# Designing a nanobody against V-type ATP synthase subunit F

Target, V-type ATP synthase subunit F from Candidatus Nanohaloarchaea: MRSIATLGTKDFNLGFKLAGVDKTYTDTSEFEQILDEGRHGILVVQGDTYQELPGRLRERADSSAEPVVVPLSEEAESERLDRKIKQAIGTDITE

Starting nanobody: QVQLAESGGGLVQPGGSLRLSCSASGGRAEIYVNGWYRQAPGKQRELVASILTVVVVMTNYADSVKGRFTISRDNVEKRVYLEMNNLKPEDTAVYYCNAFTVRGEYWGQGTQVTVSS

The two are predicted to dock like this:
Amino acid sequence: MRSIATLGTKDFNLGFKLAGVDKTYTDTSEFEQILDEGRHGILVVQGDTYQELPGRLRERADSSAEPVVVPLSEEAESERLDRKIKQAIGTDITE
Amino acid sequence: QVQLAESGGGLVQPGGSLRLSCSASGGRAEIYVNGWYRQAPGKQRELVASILTVVVVMTNYADSVKGRFTISRDNVEKRVYLEMNNLKPEDTAVYYCNAFTVRGEYWGQGTQVTVSS
Repeated sequence: MRSIATLGTKDFNLGFKLAGVDKTYTDTSEFEQILDEGRHGILVVQGDTYQELPGRLRERADSSAEPVVVPLSEEAESERLDRKIKQAIGTDITE
Repeated sequence: QVQLAESGGGLVQPGGSLRLSCSASGGRAEIYVNGWYRQAPGKQRELVASILTVVVVMTNYADSVKGRFTISRDNVEKRVYLEMNNLKPEDTAVYYCNAFTVRGEYWGQGTQVTVSS
């Protein structure tokens, strides 16, 4: 079964840990390895952390299927976020 | 900034049931985790239940409430619930709603739950 992991600050990750997410990352230098290894079905990335990534890694993230990368930001980007979440849920269901 | 308001507390007999509700207003940041905490007089605040509210639903419960309490969320109404069944005197506490966003952690004001004969 594919897992959910997070990448962001300790404070960002804490909420996910309290809800039962075991795999969290704080070091953005691990991002490319996380994509290469494909150990997770979904990687939730704090929006500010996502924006700090090199453009080439953001492009990889946008096209990644395993993990599906879901950035979370403060702004009301609900339609785009909803589409990525539906894609991730649909991928998990159909596989 | 997010503002949280709890409701549904009260006095109930042992073995009874109660449903707490928490509403969120203000702020534009997505809430990704909600939780319920409680604090009895003279004790530390403790986590009761938490729910992941983005991507997929995942829940976590304190051992002392497993099988008796259920956390849930209505994404349309942006409300979080704590359904409490088979209540015991040791469940007596002020119950607090909690929310995590990318901007930070937010708390409600608390609602009193008293389980007494």

The site includes a largely nonpolar target helix from Asp11 to Ala19, strand residues such as Ile4, Ile42 and Leu72, and an acidic loop around Glu74. Numbering is sequential along each chain, not by an antibody scheme.

All structures and binding effects here are computed, not measured, and may be mistaken. Each candidate is compared with the reference, the best design so far.

## 1. Position 33

Problem: What comes of changing valine 33 to glutamine in CDR1?

Solution: The calculation favors it, and it becomes the reference. Valine packs on the target's Gly15 and Ala19. Glutamine keeps the Gly15 contact and hydrogen-bonds to its backbone, which glycine probably leaves accessible. The binder's Leu52 takes over Ala19.

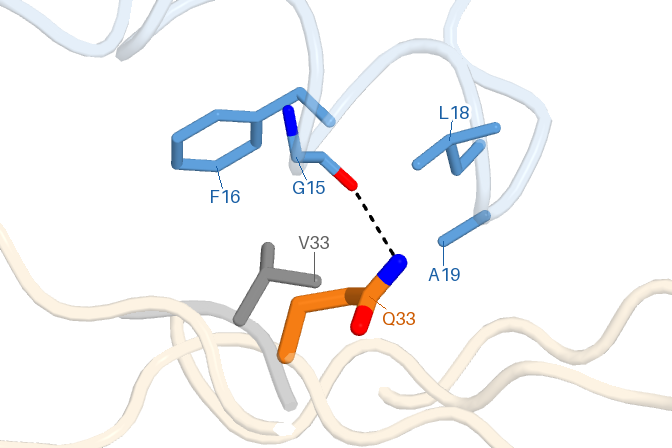
Valine 33 (old, gray) to glutamine (new, orange), with target Gly15 and Ala19 in blue. These views use one predicted model apiece and draw its polar contacts as dashes; a bond that most other predictions lack is treated as absent in the text.

## 2. Positions 32 and 100

Problem: How do tyrosine 32 to tryptophan and phenylalanine 100 to tyrosine fare together?

Solution: They are strongly disfavored, with no reliable binding mode. Tyr32 in CDR1 hydrogen-bonds to the target's Phe12 backbone, and Phe100 in CDR3 rests on target Leu14, Gly15 and Leu18. Either ring may fit too closely to tolerate alteration.

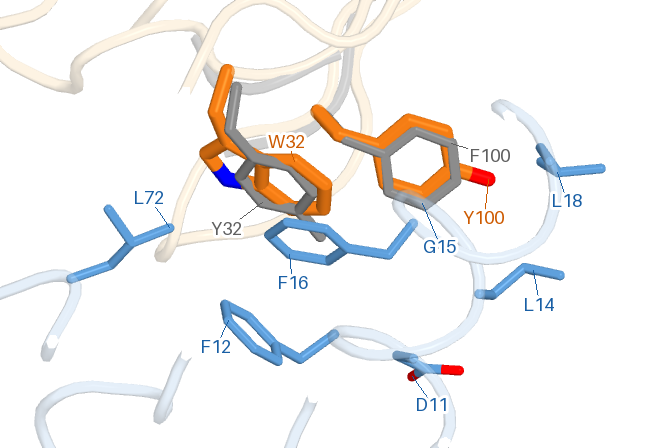
Tyrosine 32 to tryptophan and phenylalanine 100 to tyrosine, overlaid on the earlier pose near target Phe12 and Leu18.

## 3. Positions 50, 55 and 56

Problem: What if CDR2 takes serine 50 to tryptophan, valine 55 to glutamate and valine 56 to glutamate?

Solution: The calculation heavily disfavors this and finds no dependable placement. The valines cover the target's Ile42 and Ile4, where burying charge is probably costly. Tryptophan also removes serine's hydrogen bond to the target's Leu18 backbone.

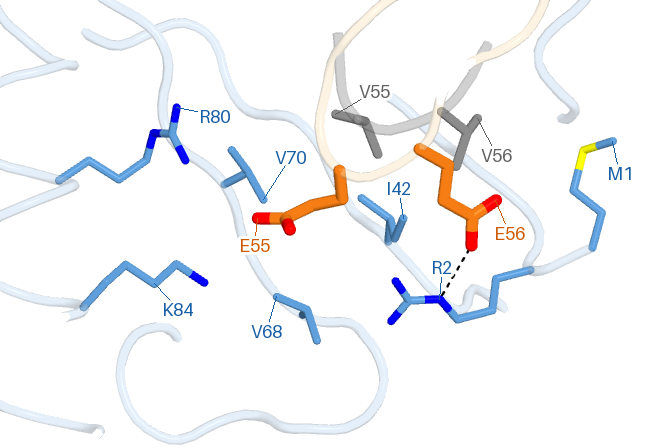
Valines 55 and 56 to glutamate, with target Met1, Arg2 and Ile42.

## 4. Positions 28, 33 and 56

Problem: What follows from arginine 28 to lysine, glutamine 33 to valine and valine 56 to isoleucine?

Solution: The candidate is disfavored. Lys28 only grazes target Glu75, and Ile56 trades target Ile4 for Ile89. Val33 gives up the Gly15 hydrogen bond, a plausible cause given the first candidate.

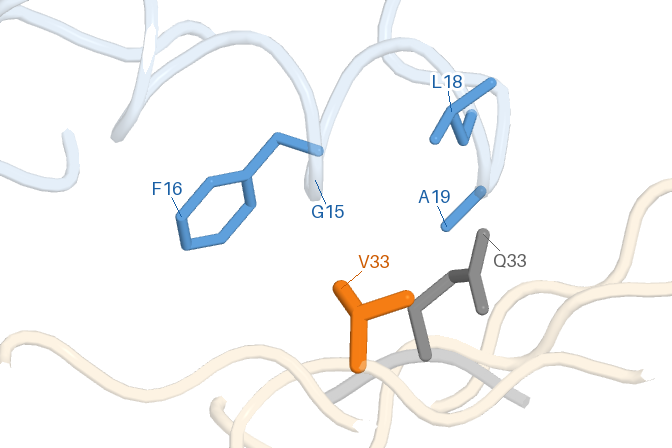
Glutamine 33 to valine, with target Gly15 and Ala19.

## 5. Position 56

Problem: What does valine 56 to isoleucine do alone?

Solution: The calculation is indifferent, so the reference stays. The side chain leaves target Ile4 and just brushes Ile89. This suggests the previous loss comes from position 28 or 33.

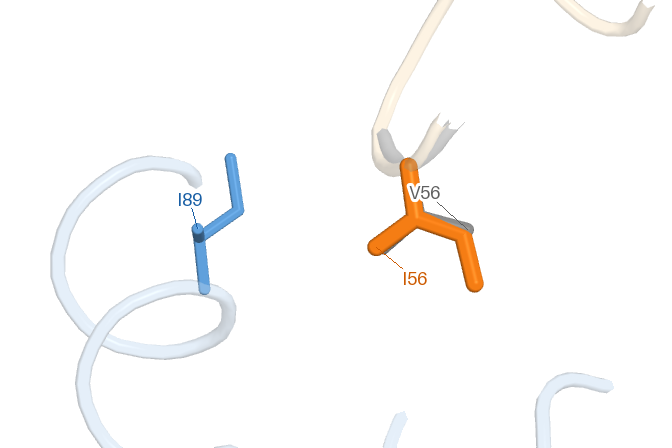
Valine 56 to isoleucine, with target Ile89.

## 6. Position 100

Problem: What is the effect of phenylalanine 100 to glutamate?

Solution: It is sharply disfavored, and no trustworthy complex emerges. A carboxylate is presumably a poor replacement for a ring covering the target's nonpolar Leu14, Gly15 and Leu18.

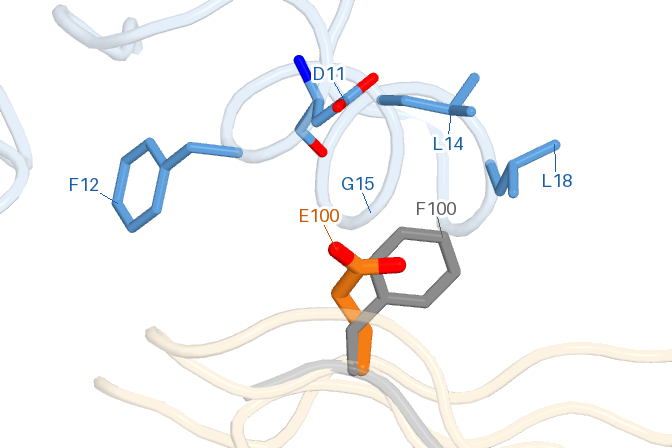
Phenylalanine 100 to glutamate, overlaid on the earlier pose near target Leu14 and Leu18.

## 7. Positions 28 and 55

Problem: How do arginine 28 to glutamate and valine 55 to threonine compare with the reference?

Solution: The calculation disfavors them. Position 28 still lacks a steady partner, Thr55 retains target Ile42, and the binder's Glu30 gains a hydrogen bond to target Ser78. These contacts do not explain the loss.

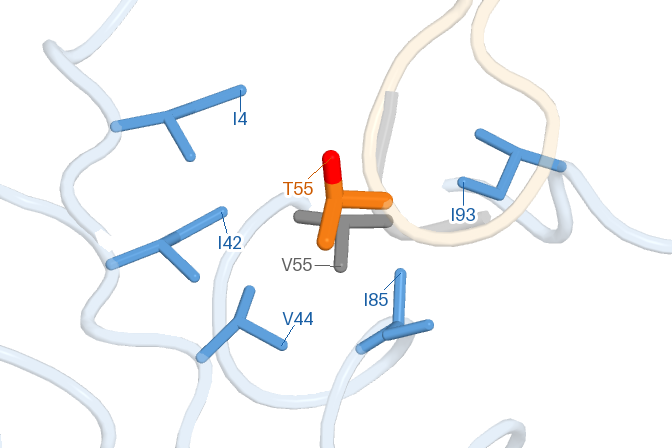
Valine 55 to threonine, with target Ile4, Ile42 and Val44.

## 8. Positions 29 and 30

Problem: What happens with alanine 29 to leucine and glutamate 30 to isoleucine in CDR1?

Solution: The pair is favored and carried forward. Neither old residue holds a steady contact in the reference. Leu29 now lies against target Glu74, while Ile30 nestles among target Leu72, Glu74, Glu75 and Ala76, forming a backbone-to-backbone hydrogen bond with Glu74. Removing a negative charge beside this acidic loop may also help.

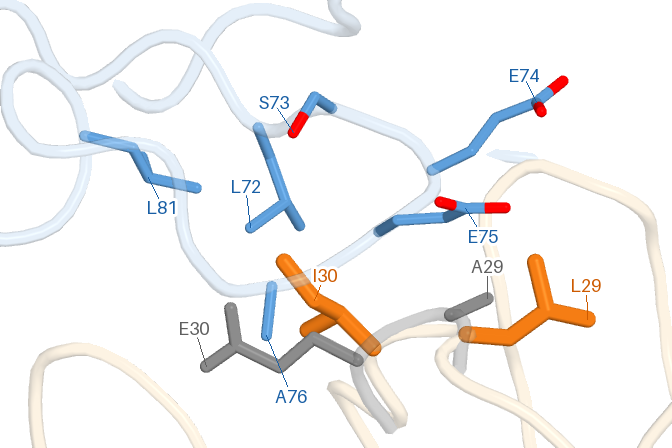
Alanine 29 to leucine and glutamate 30 to isoleucine, with target Leu72 through Ala76.

## 9. Positions 50, 55 and 57

Problem: Where do serine 50 to arginine, valine 55 to tryptophan and valine 57 to phenylalanine lead?

Solution: This candidate is strongly disfavored, and its placement is uncertain. Ser50 and Val55 already meet the target, at Leu18 and at Ile4 and Ile42, while Val57 has no regular partner. Three larger side chains may crowd CDR2.

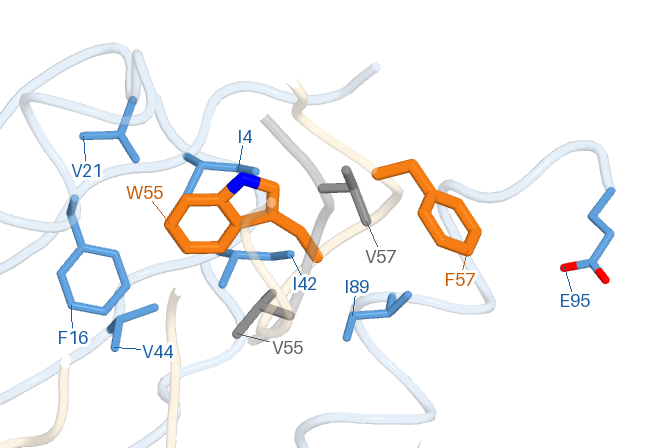
Valine 55 to tryptophan and valine 57 to phenylalanine, with target Ile4, Phe16 and Ile42.

## 10. Positions 55, 56 and 103

Problem: What results from valine 55 to isoleucine, valine 56 to serine and arginine 103 to leucine?

Solution: The calculation has no clear preference, and the reference stands. Ile55 adds target Val44 and Val70, Ser56 makes only glancing contact, and Leu103 still touches target Glu74 but loses the salt bridge. Gains and losses may cancel.

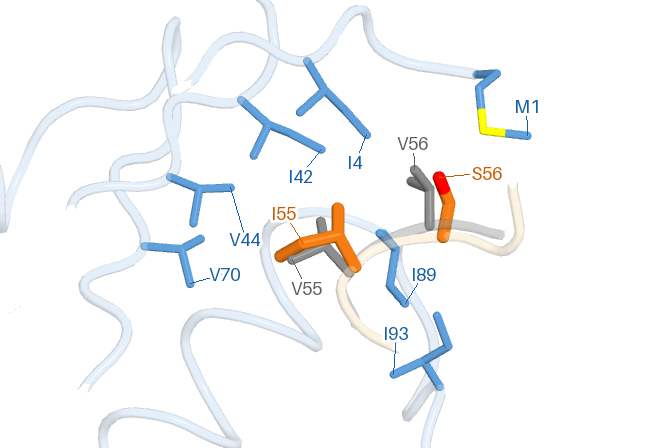
Valine 55 to isoleucine and valine 56 to serine, with target Ile4, Ile42 and Val44.

## 11. Positions 29 and 52

Problem: How are leucine 29 to tryptophan and leucine 52 to phenylalanine received?

Solution: The calculation disfavors them severely, yielding no credible complex. Leu29 sits on target Glu74, and Leu52 on target Phe16 and Ala19. One or both rings may be too bulky.

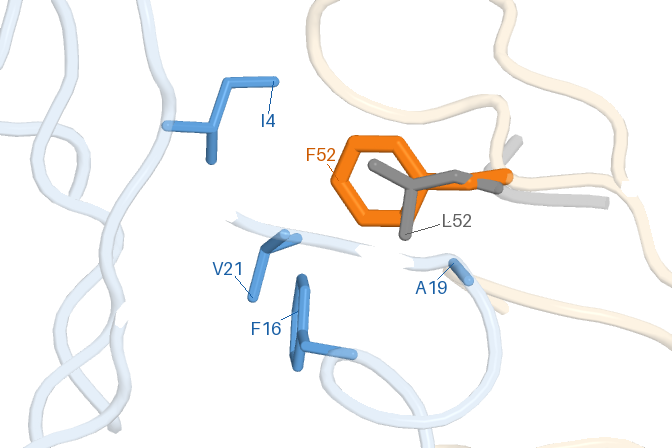
Leucine 52 to phenylalanine, with target Phe16 and Ala19.

## 12. Positions 30 and 58

Problem: What do isoleucine 30 to arginine and methionine 58 to lysine bring?

Solution: They are disfavored. Arg30 gains a salt bridge to target Asp82 but stops packing on Glu74 and Glu75. Lys58 in CDR2 exchanges target Val21 for Ala19. The new charge pair apparently cannot repay the lost packing.

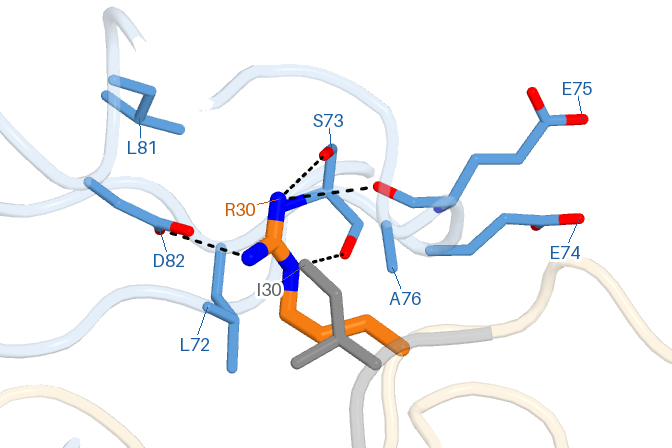
Isoleucine 30 to arginine, with target Leu72, Glu74 and Asp82.

## 13. Positions 28, 30 and 33

Problem: What about arginine 28 to lysine, isoleucine 30 to glutamate and glutamine 33 to valine?

Solution: The calculation strongly disfavors the set. Lys28 lacks the salt bridge that Arg28 now makes with target Glu75. Glu30 keeps only the backbone bond to target Glu74, and Val33 loses the bond to target Gly15. All three losses may contribute.

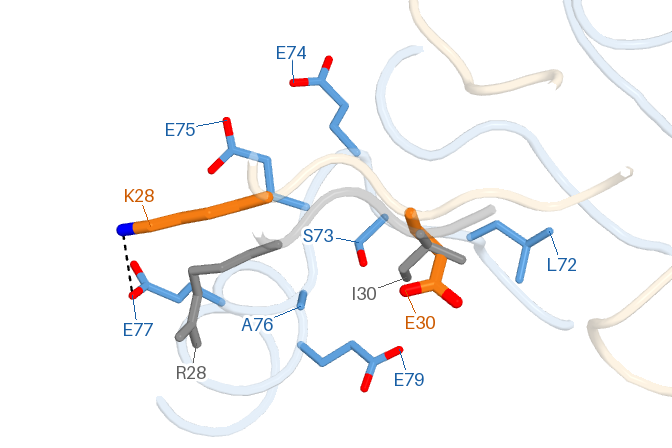
Isoleucine 30 to glutamate and arginine 28 to lysine, with target Glu74 and Glu75.

## 14. Positions 30 and 58

Problem: How does isoleucine 30 to glycine fare alongside methionine 58 to lysine?

Solution: It is disfavored by a wide margin. Gly30 merely skims target Ser73 and Glu74, and the binder's framework Asn60 loses target Leu18 and Ala19. Candidate 12 also has Lys58 and loses less, suggesting that position 30 needs a substantial side chain.

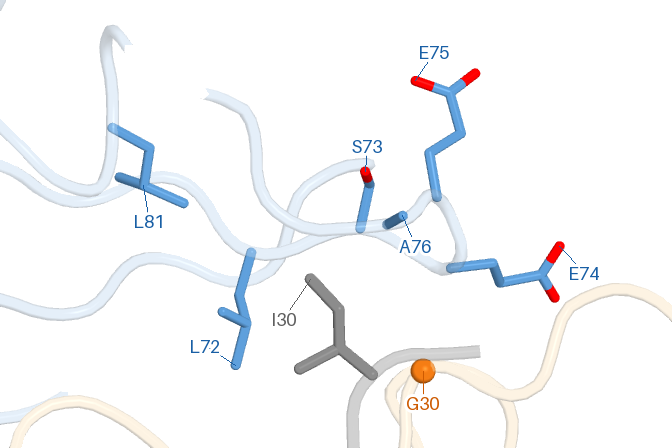
Isoleucine 30 to glycine, with target Leu72 through Ala76.

## 15. Position 50

Problem: What does serine 50 to arginine do by itself?

Solution: The calculation weighs heavily against it. Arginine keeps the bond to the target's Leu18 backbone and adds packing there, but the binder's Gln33, Val55 and Met58 each lose a packing contact. The long, charged side chain probably disturbs its neighbors.

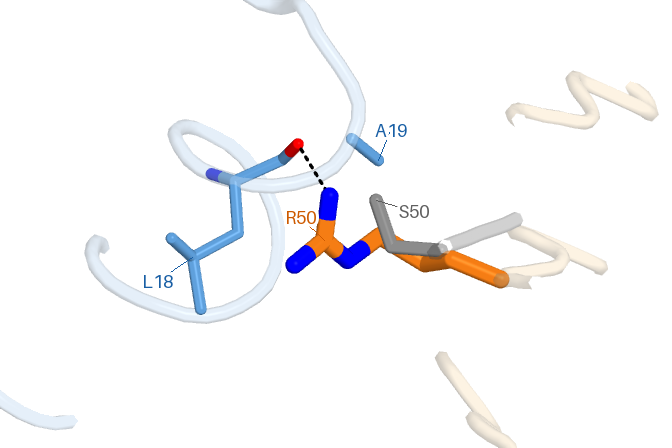
Serine 50 to arginine, with target Leu18 and Ala19.

## 16. Position 54

Problem: How is valine 54 to isoleucine judged in CDR2?

Solution: It is neither favored nor disfavored, and the reference remains. Light contact with target Phe16 gives way to packing on Ile85, apparently an even trade.

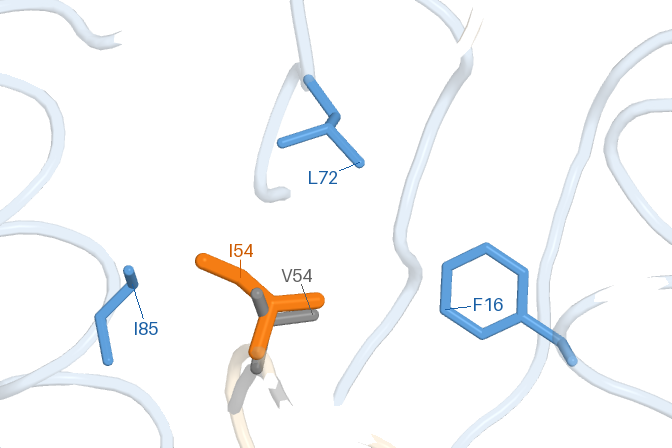
Valine 54 to isoleucine, with target Phe16, Leu72 and Ile85.

## 17. Positions 50, 54 and 56

Problem: What comes of serine 50 to valine, valine 54 to isoleucine and valine 56 to tyrosine?

Solution: The combination is favored and becomes the reference. Val50 trades a hydrogen bond for packing on target Leu18 and Ala19. Ile54 reaches target Phe16, Leu72 and Ile85. Tyr56 spans target Met1, Ile42 and Ile89 and hydrogen-bonds to the Arg2 backbone. Broader nonpolar coverage is a likely reason, though no single substitution can be credited.

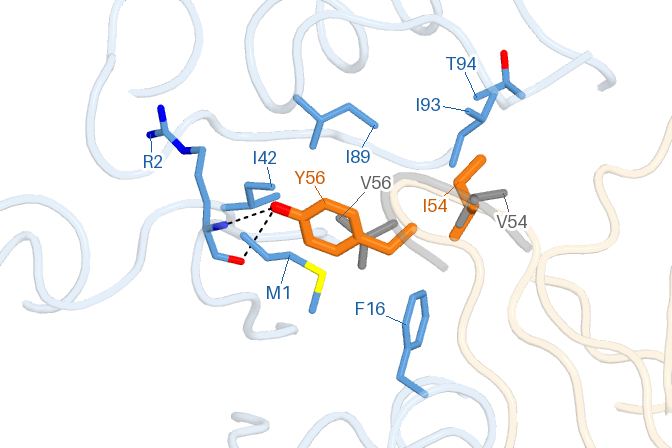
Valine 56 to tyrosine and valine 54 to isoleucine, with target Met1, Phe16, Ile42 and Ile89.

## What this target wants from a binder

The best design combines the substitutions of candidates 1, 8 and 17. The calculation favors it greatly over the start and models its interface confidently.

Final nanobody: QVQLAESGGGLVQPGGSLRLSCSASGGRLIIYQNGWYRQAPGKQRELVAVILTIVYVMTNYADSVKGRFTISRDNVEKRVYLEMNNLKPEDTAVYYCNAFTVRGEYWGQGTQVTVSS

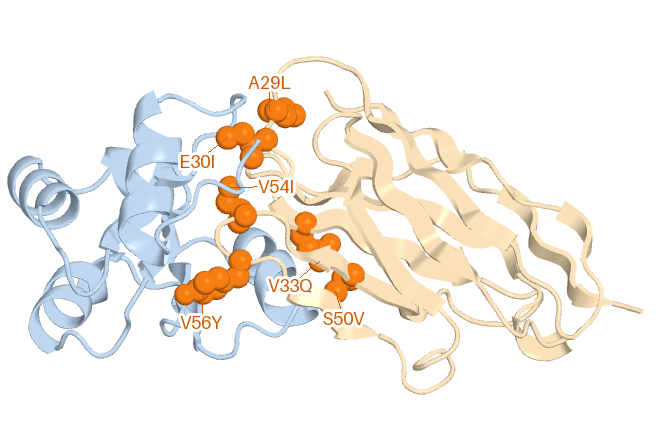
The final complex, with the target pale blue, the binder pale orange and the changed side chains as orange spheres.

Over the target's Phe12 to Ala19 helix, the predictions favor keeping the binder's aromatic Tyr32 and Phe100, with Gln33 bonding to the Gly15 backbone. Against the acidic loop they favor aliphatic side chains at binder positions 29 and 30. In CDR2 they favor a compact residue at 50, medium-sized nonpolar ones at 52, 54, 55 and 58, and tyrosine at 56, though that evidence comes mostly from combined substitutions.

The predictions argue against arginine at 50 and glutamate at 100. Less directly, they discourage charge at 30, 55, 56 or 58, glycine at 30, and bulky rings at 29, 50, 52 or 55.